# A minibinder against a PemK/MazF family toxin

The starting design is a 63-residue helical minibinder, modelled against a bacterial PemK/MazF family toxin from a type II toxin-antitoxin system. All structures and binding effects here are predicted by computation, not measured in a laboratory.

Target sequence: MCEISAPIGAIVRVWFPESEAVMVPGPKFRPVLVLEVATRSDGRREALVAYGTSQNTRSCGLGEFTVKSGDVHCLDRDTKFCLTRAVWLPLTRQYFYTGRAQPAPESLRGASMASFFRAAKEARLV

Starting design: RPIALALILKLMQAIEEGDSREAVRAIFERVIRRLRRSGSSSETERQAESLYRRYLRRRRRRR

Folding the sequences together gives this model.
């Protein structure tokens, strides 16, 4: 049994909840950007993850930025990450597992850093 | 307080932009201190340490 790994800056896939009010795994296993990892007092780990979509990747609103698929192997399409749509998820199979292990996580690269910092500022994460 | 990813990326940026060894070390030390204050996991600290260690190894190979 493998521990779930989601290093900070990794692009991984999760069952992203459709609503923060009803925190349950969502219907699609979609890309997210890991913004932060924390350990609770009971030793359980959580990750703050930002929603990713392959829709409208050429049109970024406030707090959004696009990572081109050519910059990372784990994306088959350009992906827009919405830093204003981030949730804390427990690092458990409920959210991070599909019945198969994910490939080794890939991290955000230098080509996307400026876009990330601009979007993070807009989302008030910096 | 900035999120942990922003701290990690500032270290990566300093390394990629060719900042001096002292500047990269100062940024690394600041990143570690902030991660500890924010209650980040030991895995996150190890991630920053691994990045810095790789930087030091690359620098030795280039000389």
């Amino acid at each position: 049994m493998c521990e779930i790994s989601a290093p900070i800056g990794a692009i991984v896939r999760v069952w992203f909840p459709e609503s923060e009010a009803v925190m349950v795994p969502g219907p699609k296993f979609r890309p997210v950007l890991v913004l932060e990892v924390a350990t609770r007092s009971d030793g359980r780990r959580e990750a703050l993850v930002a929603y990713g979509t392959s829709q409208n990747t050429r049109s970024c609103g406030l707090g959004e930025f696009t990572v081109k698929s050519g910059d990372v192997h784990c994306l088959d399409r350009d992906t827009k990450f919405c830093l204003t749509r981030a949730v804390w998820l427990p690092l458990t199979r409920q959210y991070f597992y599909t019945g198969r292990a994910q490939p080794a996580p890939e991290s955000l690269r230098g080509a996307s850093m400026a876009s990330f910092f601009r979007a993070a500022k807009e989302a008030r994460l910096v | 307080r900035p999120i942990a990813l922003a701290l990690i990326l500032k270290l990566m940026q300093a390394i990629e932009e060719g900042d001096s060894r002292e500047a990269v070390r100062a940024i690394f030390e600041r990143v570690i201190r902030r991660l500890r204050r924010s209650g980040s996991s030991s895995e996150t600290e190890r991630q920053a340490e691994s990045l810095y260690r790789r930087y030091l190894r690359r620098r030795r190979r280039r000389r």

The binder's Ile3, Ala4 and Leu5 hydrogen-bond through their backbone to the target's Leu125, Glu36 and Leu35, respectively. Further along helix 1, Leu9, Lys10 and Met12 rest against a target helix bearing Met113, Phe116 and Phe117. From binder helix 3, Thr44 and Gln47 meet target Ile8, and Glu43 forms a salt bridge with target Arg45.

Each variant makes one edit to the template, meaning the best design so far.

## Helix 1 against the target's helix and strands

Is binding impaired by M12Q? Not at all; it is predicted to improve, and the edit enters the template. Glutamine lies against target Met113 just as methionine does, while binder Gln47 loses touch with target Pro7. These contacts do not explain the gain.

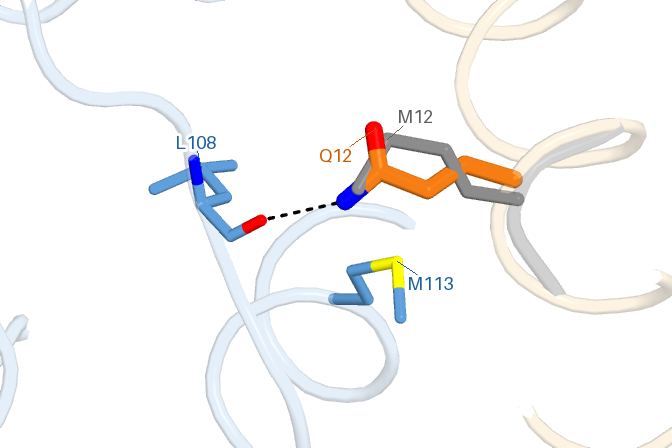
M12Q beside target Leu108 and Met113, with the old side chain gray, the new one orange and target residues blue. These views use one predicted model apiece and draw its polar contacts as dashes; only those that persist from model to model count as bonds in the text.

Can you tell whether L5Y affects how the binder binds the target? It doesn't appear to in the model, so Leu5 stays. Tyrosine keeps leucine's backbone hydrogen bond and its contacts with target Ile8, Gly9, Leu33, Leu35 and Phe116. It also reaches target Leu108 and hydrogen-bonds to its backbone. This nonpolar pocket seems to accommodate a ring without rewarding it.

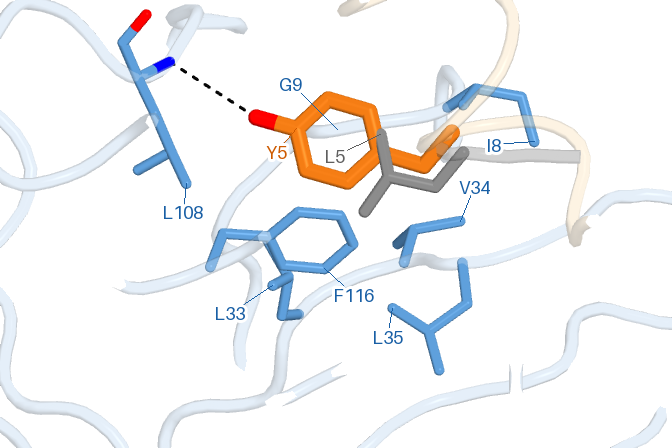
L5Y among target Ile8, Leu33, Leu35, Leu108 and Phe116.

Hypothetically, would L5K make this binder worse or better at binding? Far worse, by prediction, and the template is unchanged. Leucine sits among nonpolar target side chains, whereas the lysine variant cannot be placed reliably. The cost of burying a charge there is a likely cause.

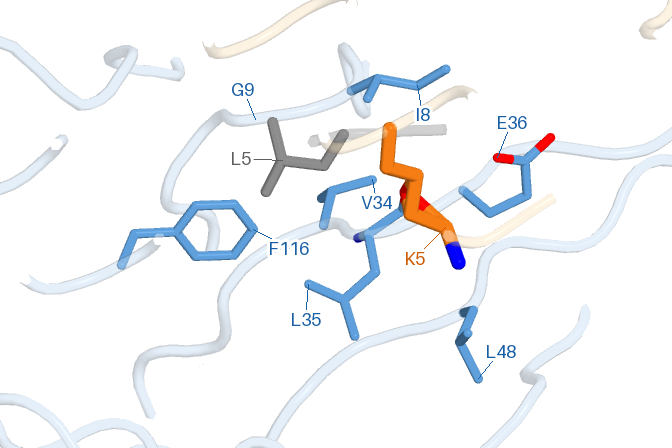
L5K with target Ile8, Leu35, Glu36 and Phe116.

## The binder's loops

Does S40Y impair binding? On the contrary, predicted binding is greatly enhanced, and Tyr40 joins the template. Serine makes no lasting target contact, and tyrosine only grazes target Glu36. Elsewhere, binder Arg1 gains a salt bridge to that glutamate, while binder Glu16 meets target Met113 and hydrogen-bonds to the backbone of target Gly110. The benefit may therefore be indirect, arising from how the whole binder settles.

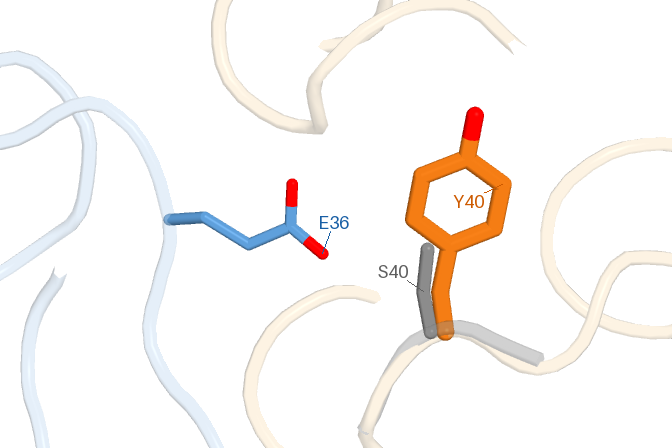
S40Y beside target Glu36.

Does I3D affect how the binder holds the target? It seems to: modelled binding weakens sharply, so Ile3 stays. Isoleucine nestles against target Leu35, Phe116 and Leu125, but with aspartate no dependable arrangement emerges. A short, charged side chain is probably a poor cover for this greasy patch.

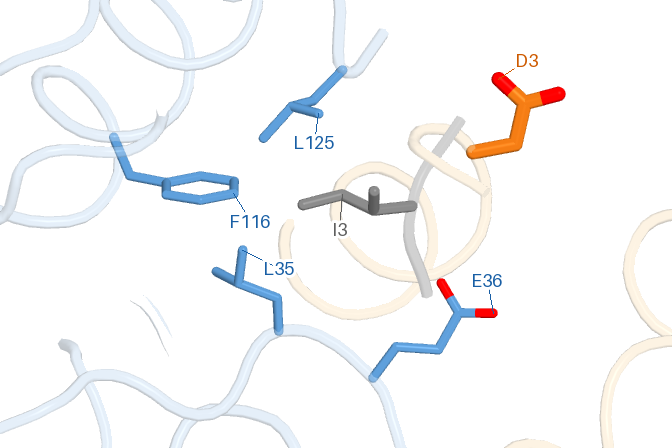
I3D, laid onto the template's pose, with target Leu35, Glu36, Phe116 and Leu125.

## Along the contact face of helix 1

Would Q12I make binding worse or better? Neither, the prediction says, and Gln12 remains. In this template, glutamine touches target Met113 and hydrogen-bonds to the backbone of target Leu108. Isoleucine only skims target Leu108 and Gly110, and binder Glu16 also parts from Met113. Those lost contacts appear dispensable.

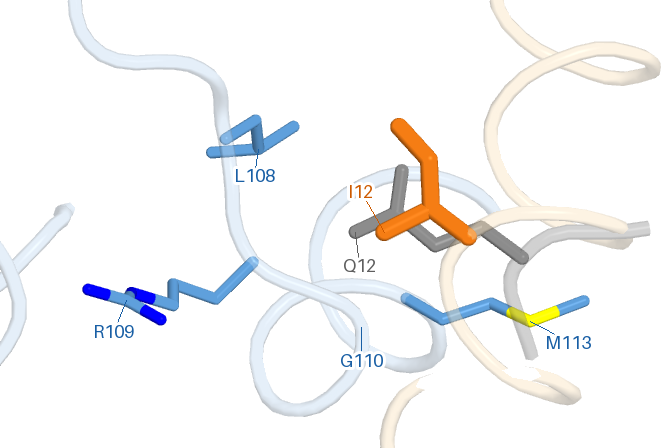
Q12I near target Leu108, Arg109, Gly110 and Met113.

Is binding impaired by A4F? Yes, severely in the model, so the edit is dropped. Alanine, at the start of helix 1, fits against target Ile8 and Glu36, with its backbone hydrogen-bonded to the latter. Phenylalanine leaves the binder's placement uncertain, plausibly because so close an approach has no room for a ring.

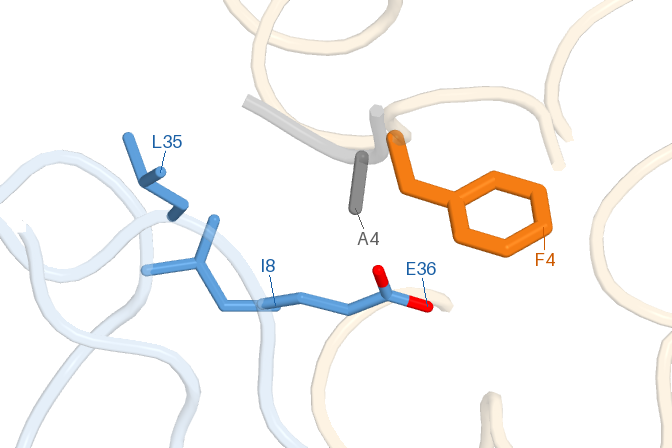
A4F with target Ile8, Leu35 and Glu36.

Can you tell whether A4R affects binding? It seems to: predicted binding is much weaker, and Ala4 stays. Arginine could in principle pair with target Glu36, yet alanine's snug contacts give way to no reliable fit. Together with the phenylalanine result, this points to a limit on size.

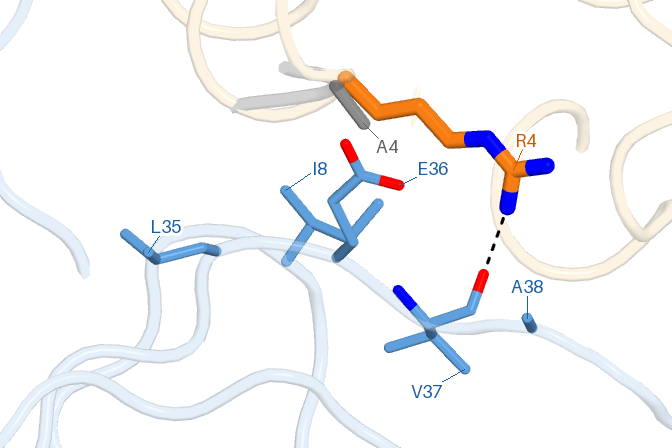
A4R with target Ile8 and the stretch from Leu35 to Ala38.

Hypothetically, would K10V make the binder worse or better? Neither, as computed, so the template keeps Lys10. Both side chains lean on target Phe117, suggesting that this contact needs neither lysine's charge nor its length.

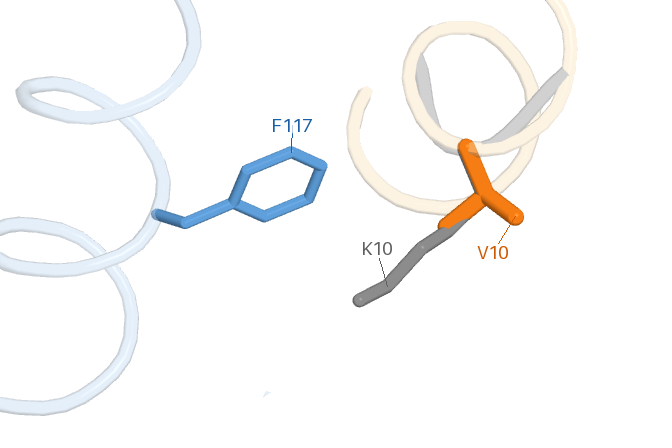
K10V beside target Phe117.

Is binding impaired by L5A? Not at all; it is predicted to strengthen, and Ala5 is carried forward. Alanine retains the contact and backbone hydrogen bond with target Leu35 but gives up the rest of leucine's pocket. Meanwhile, binder Ile8 reaches the target's own Ile8, and binder Leu9 reaches target Gly9 and Leu108. Although leucine and tyrosine both fit here, a smaller residue may let the helix settle closer.

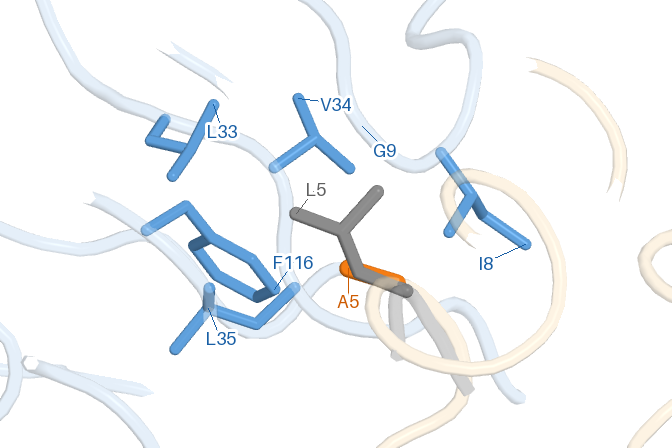
L5A among target Ile8, Gly9, Leu33, Leu35 and Phe116.

Does Q13L change how well the binder binds? It doesn't appear to in the prediction, and Gln13 is retained. Glutamine spans target Met113 and Phe117, while leucine touches only Met113. A more hydrophobic side chain seems to offer no net advantage here.

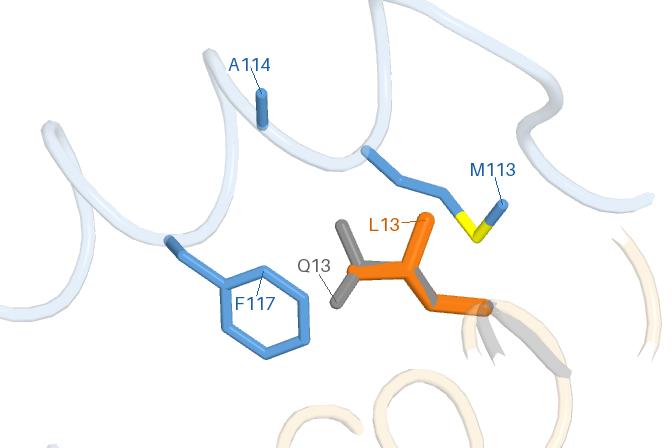
Q13L facing target Met113, Ala114 and Phe117.

Would A5E leave this binder worse or better at binding? Much worse, according to the model, so Ala5 stays. Alanine sits against target Leu35, but the glutamate variant has no convincing position on the target. As with lysine, the likely trouble is a charge shedding water to enter a nonpolar pocket.

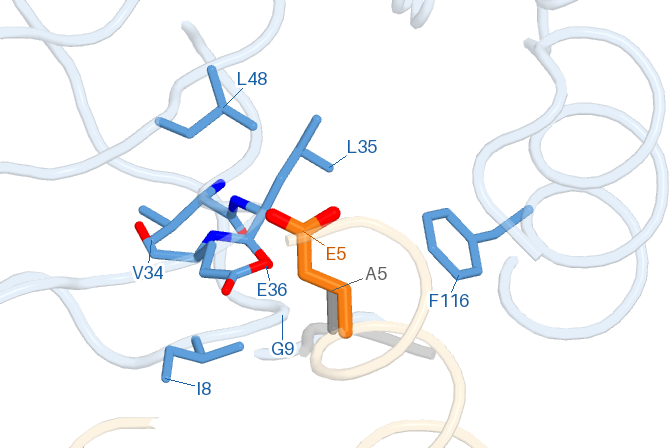
A5E, laid onto the template's pose, with target Ile8, Leu35, Glu36 and Phe116.

## Around the target's Phe116 and Phe117

Does A6L impair binding? No, predicted binding is preserved, though the template keeps Ala6. Alanine only brushes target Phe116, Phe117 and Val126, whereas leucine makes fuller contact with the last two. The contacts alone do not show why this brings no gain.

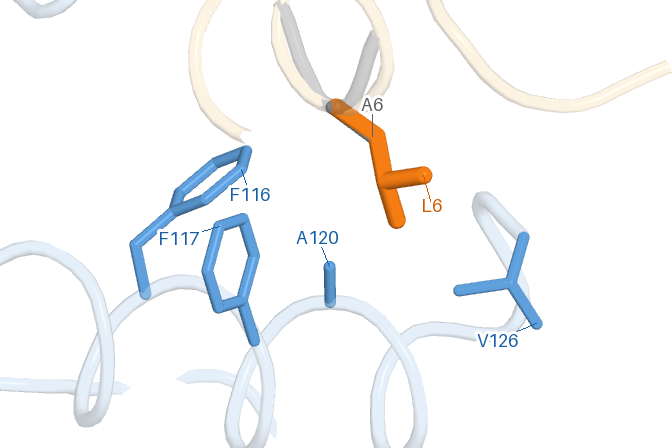
A6L near target Phe116, Phe117, Ala120 and Val126.

Can you tell whether L9I affects binding? Apparently not, as modelled, and Leu9 remains. Isoleucine keeps leucine's contacts with target Gly9, Met113, Phe116 and Phe117. It loses target Leu108, whose hydrogen bond with binder Gln12 also disappears. Covering the main hydrophobic patch is probably enough.

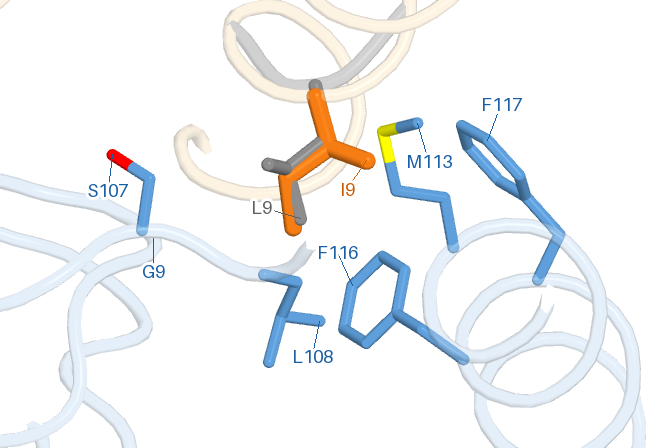
L9I among target Gly9, Leu108, Met113, Phe116 and Phe117.

## Beside the target's Ser107 to Gly110 loop

Hypothetically, would Q12M make binding worse or better? Neither is predicted, so Gln12 stays. Glutamine now hydrogen-bonds to target Ser107 and the Leu108 backbone and touches Met113, while methionine simply rests on Ser107. Glutamine's earlier advantage over methionine does not recur, so it may depend on the rest of the binder.

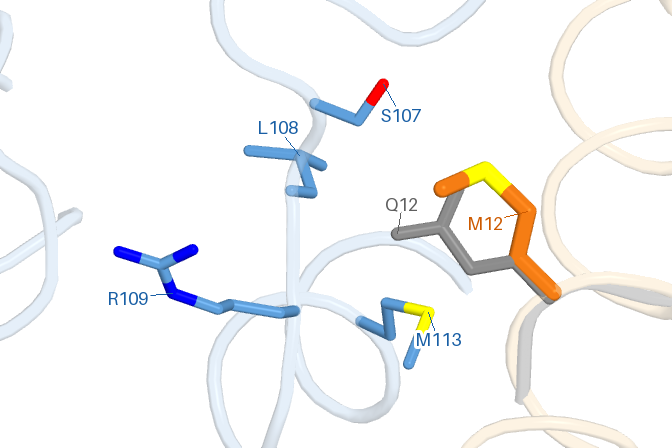
Q12M beside target Ser107, Leu108, Arg109 and Met113.

Is binding impaired by Q12F? No, it is expected to hold steady, and the template stands. Phenylalanine gives up glutamine's hydrogen bonds and lies against target Ser107, Arg109 and Met113. Binder Glu16 gains a salt bridge with target Arg109, and binder Gln47 a hydrogen bond to the backbone of target Ala6. The gains and losses may roughly cancel.

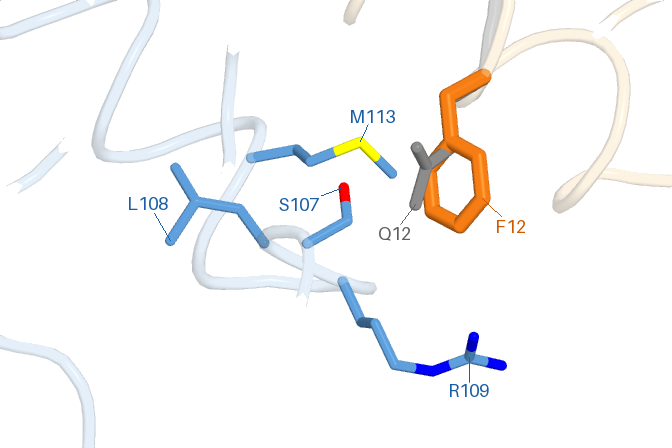
Q12F beside target Ser107, Leu108, Arg109 and Met113.

## The whole interface

The best design overall is M12Q+S40Y+L5A. It has a confidently modelled interface and is predicted to bind far better than the start.

Final design: RPIAAALILKLQQAIEEGDSREAVRAIFERVIRRLRRSGYSSETERQAESLYRRYLRRRRRRR

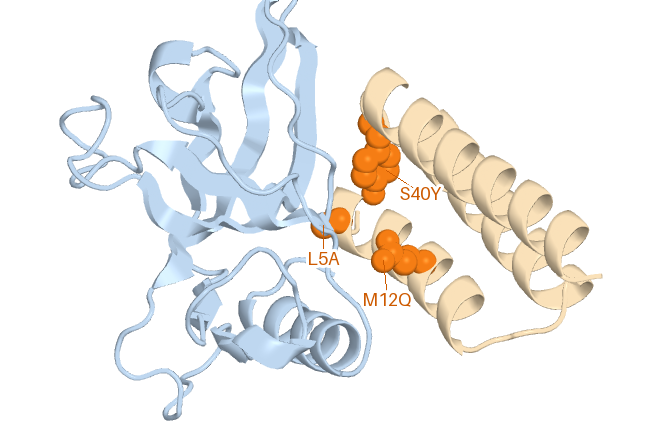
The final complex, with the target pale blue, the binder pale orange and the side chains changed by M12Q+S40Y+L5A as orange spheres.

The predictions favor a binder anchored by positions 3 to 5, with backbone hydrogen bonds to target Leu125, Glu36 and Leu35. They prefer hydrophobic isoleucine at 3 and small alanine at 4 and 5, though 5 tolerates leucine or tyrosine. Leucine or isoleucine at 9 covers the target helix, and tyrosine at 40 is strongly favored over serine beside target Glu36. Binder helix 3 adds contacts with target Ile8 and Arg45, although no variant tests them.

Binder positions 6, 10, 12 and 13 look permissive, with glutamine at 12 ahead only in the starting context. What the predictions advise against is aspartate at 3, bulk at 4, and a charge of either sign at 5.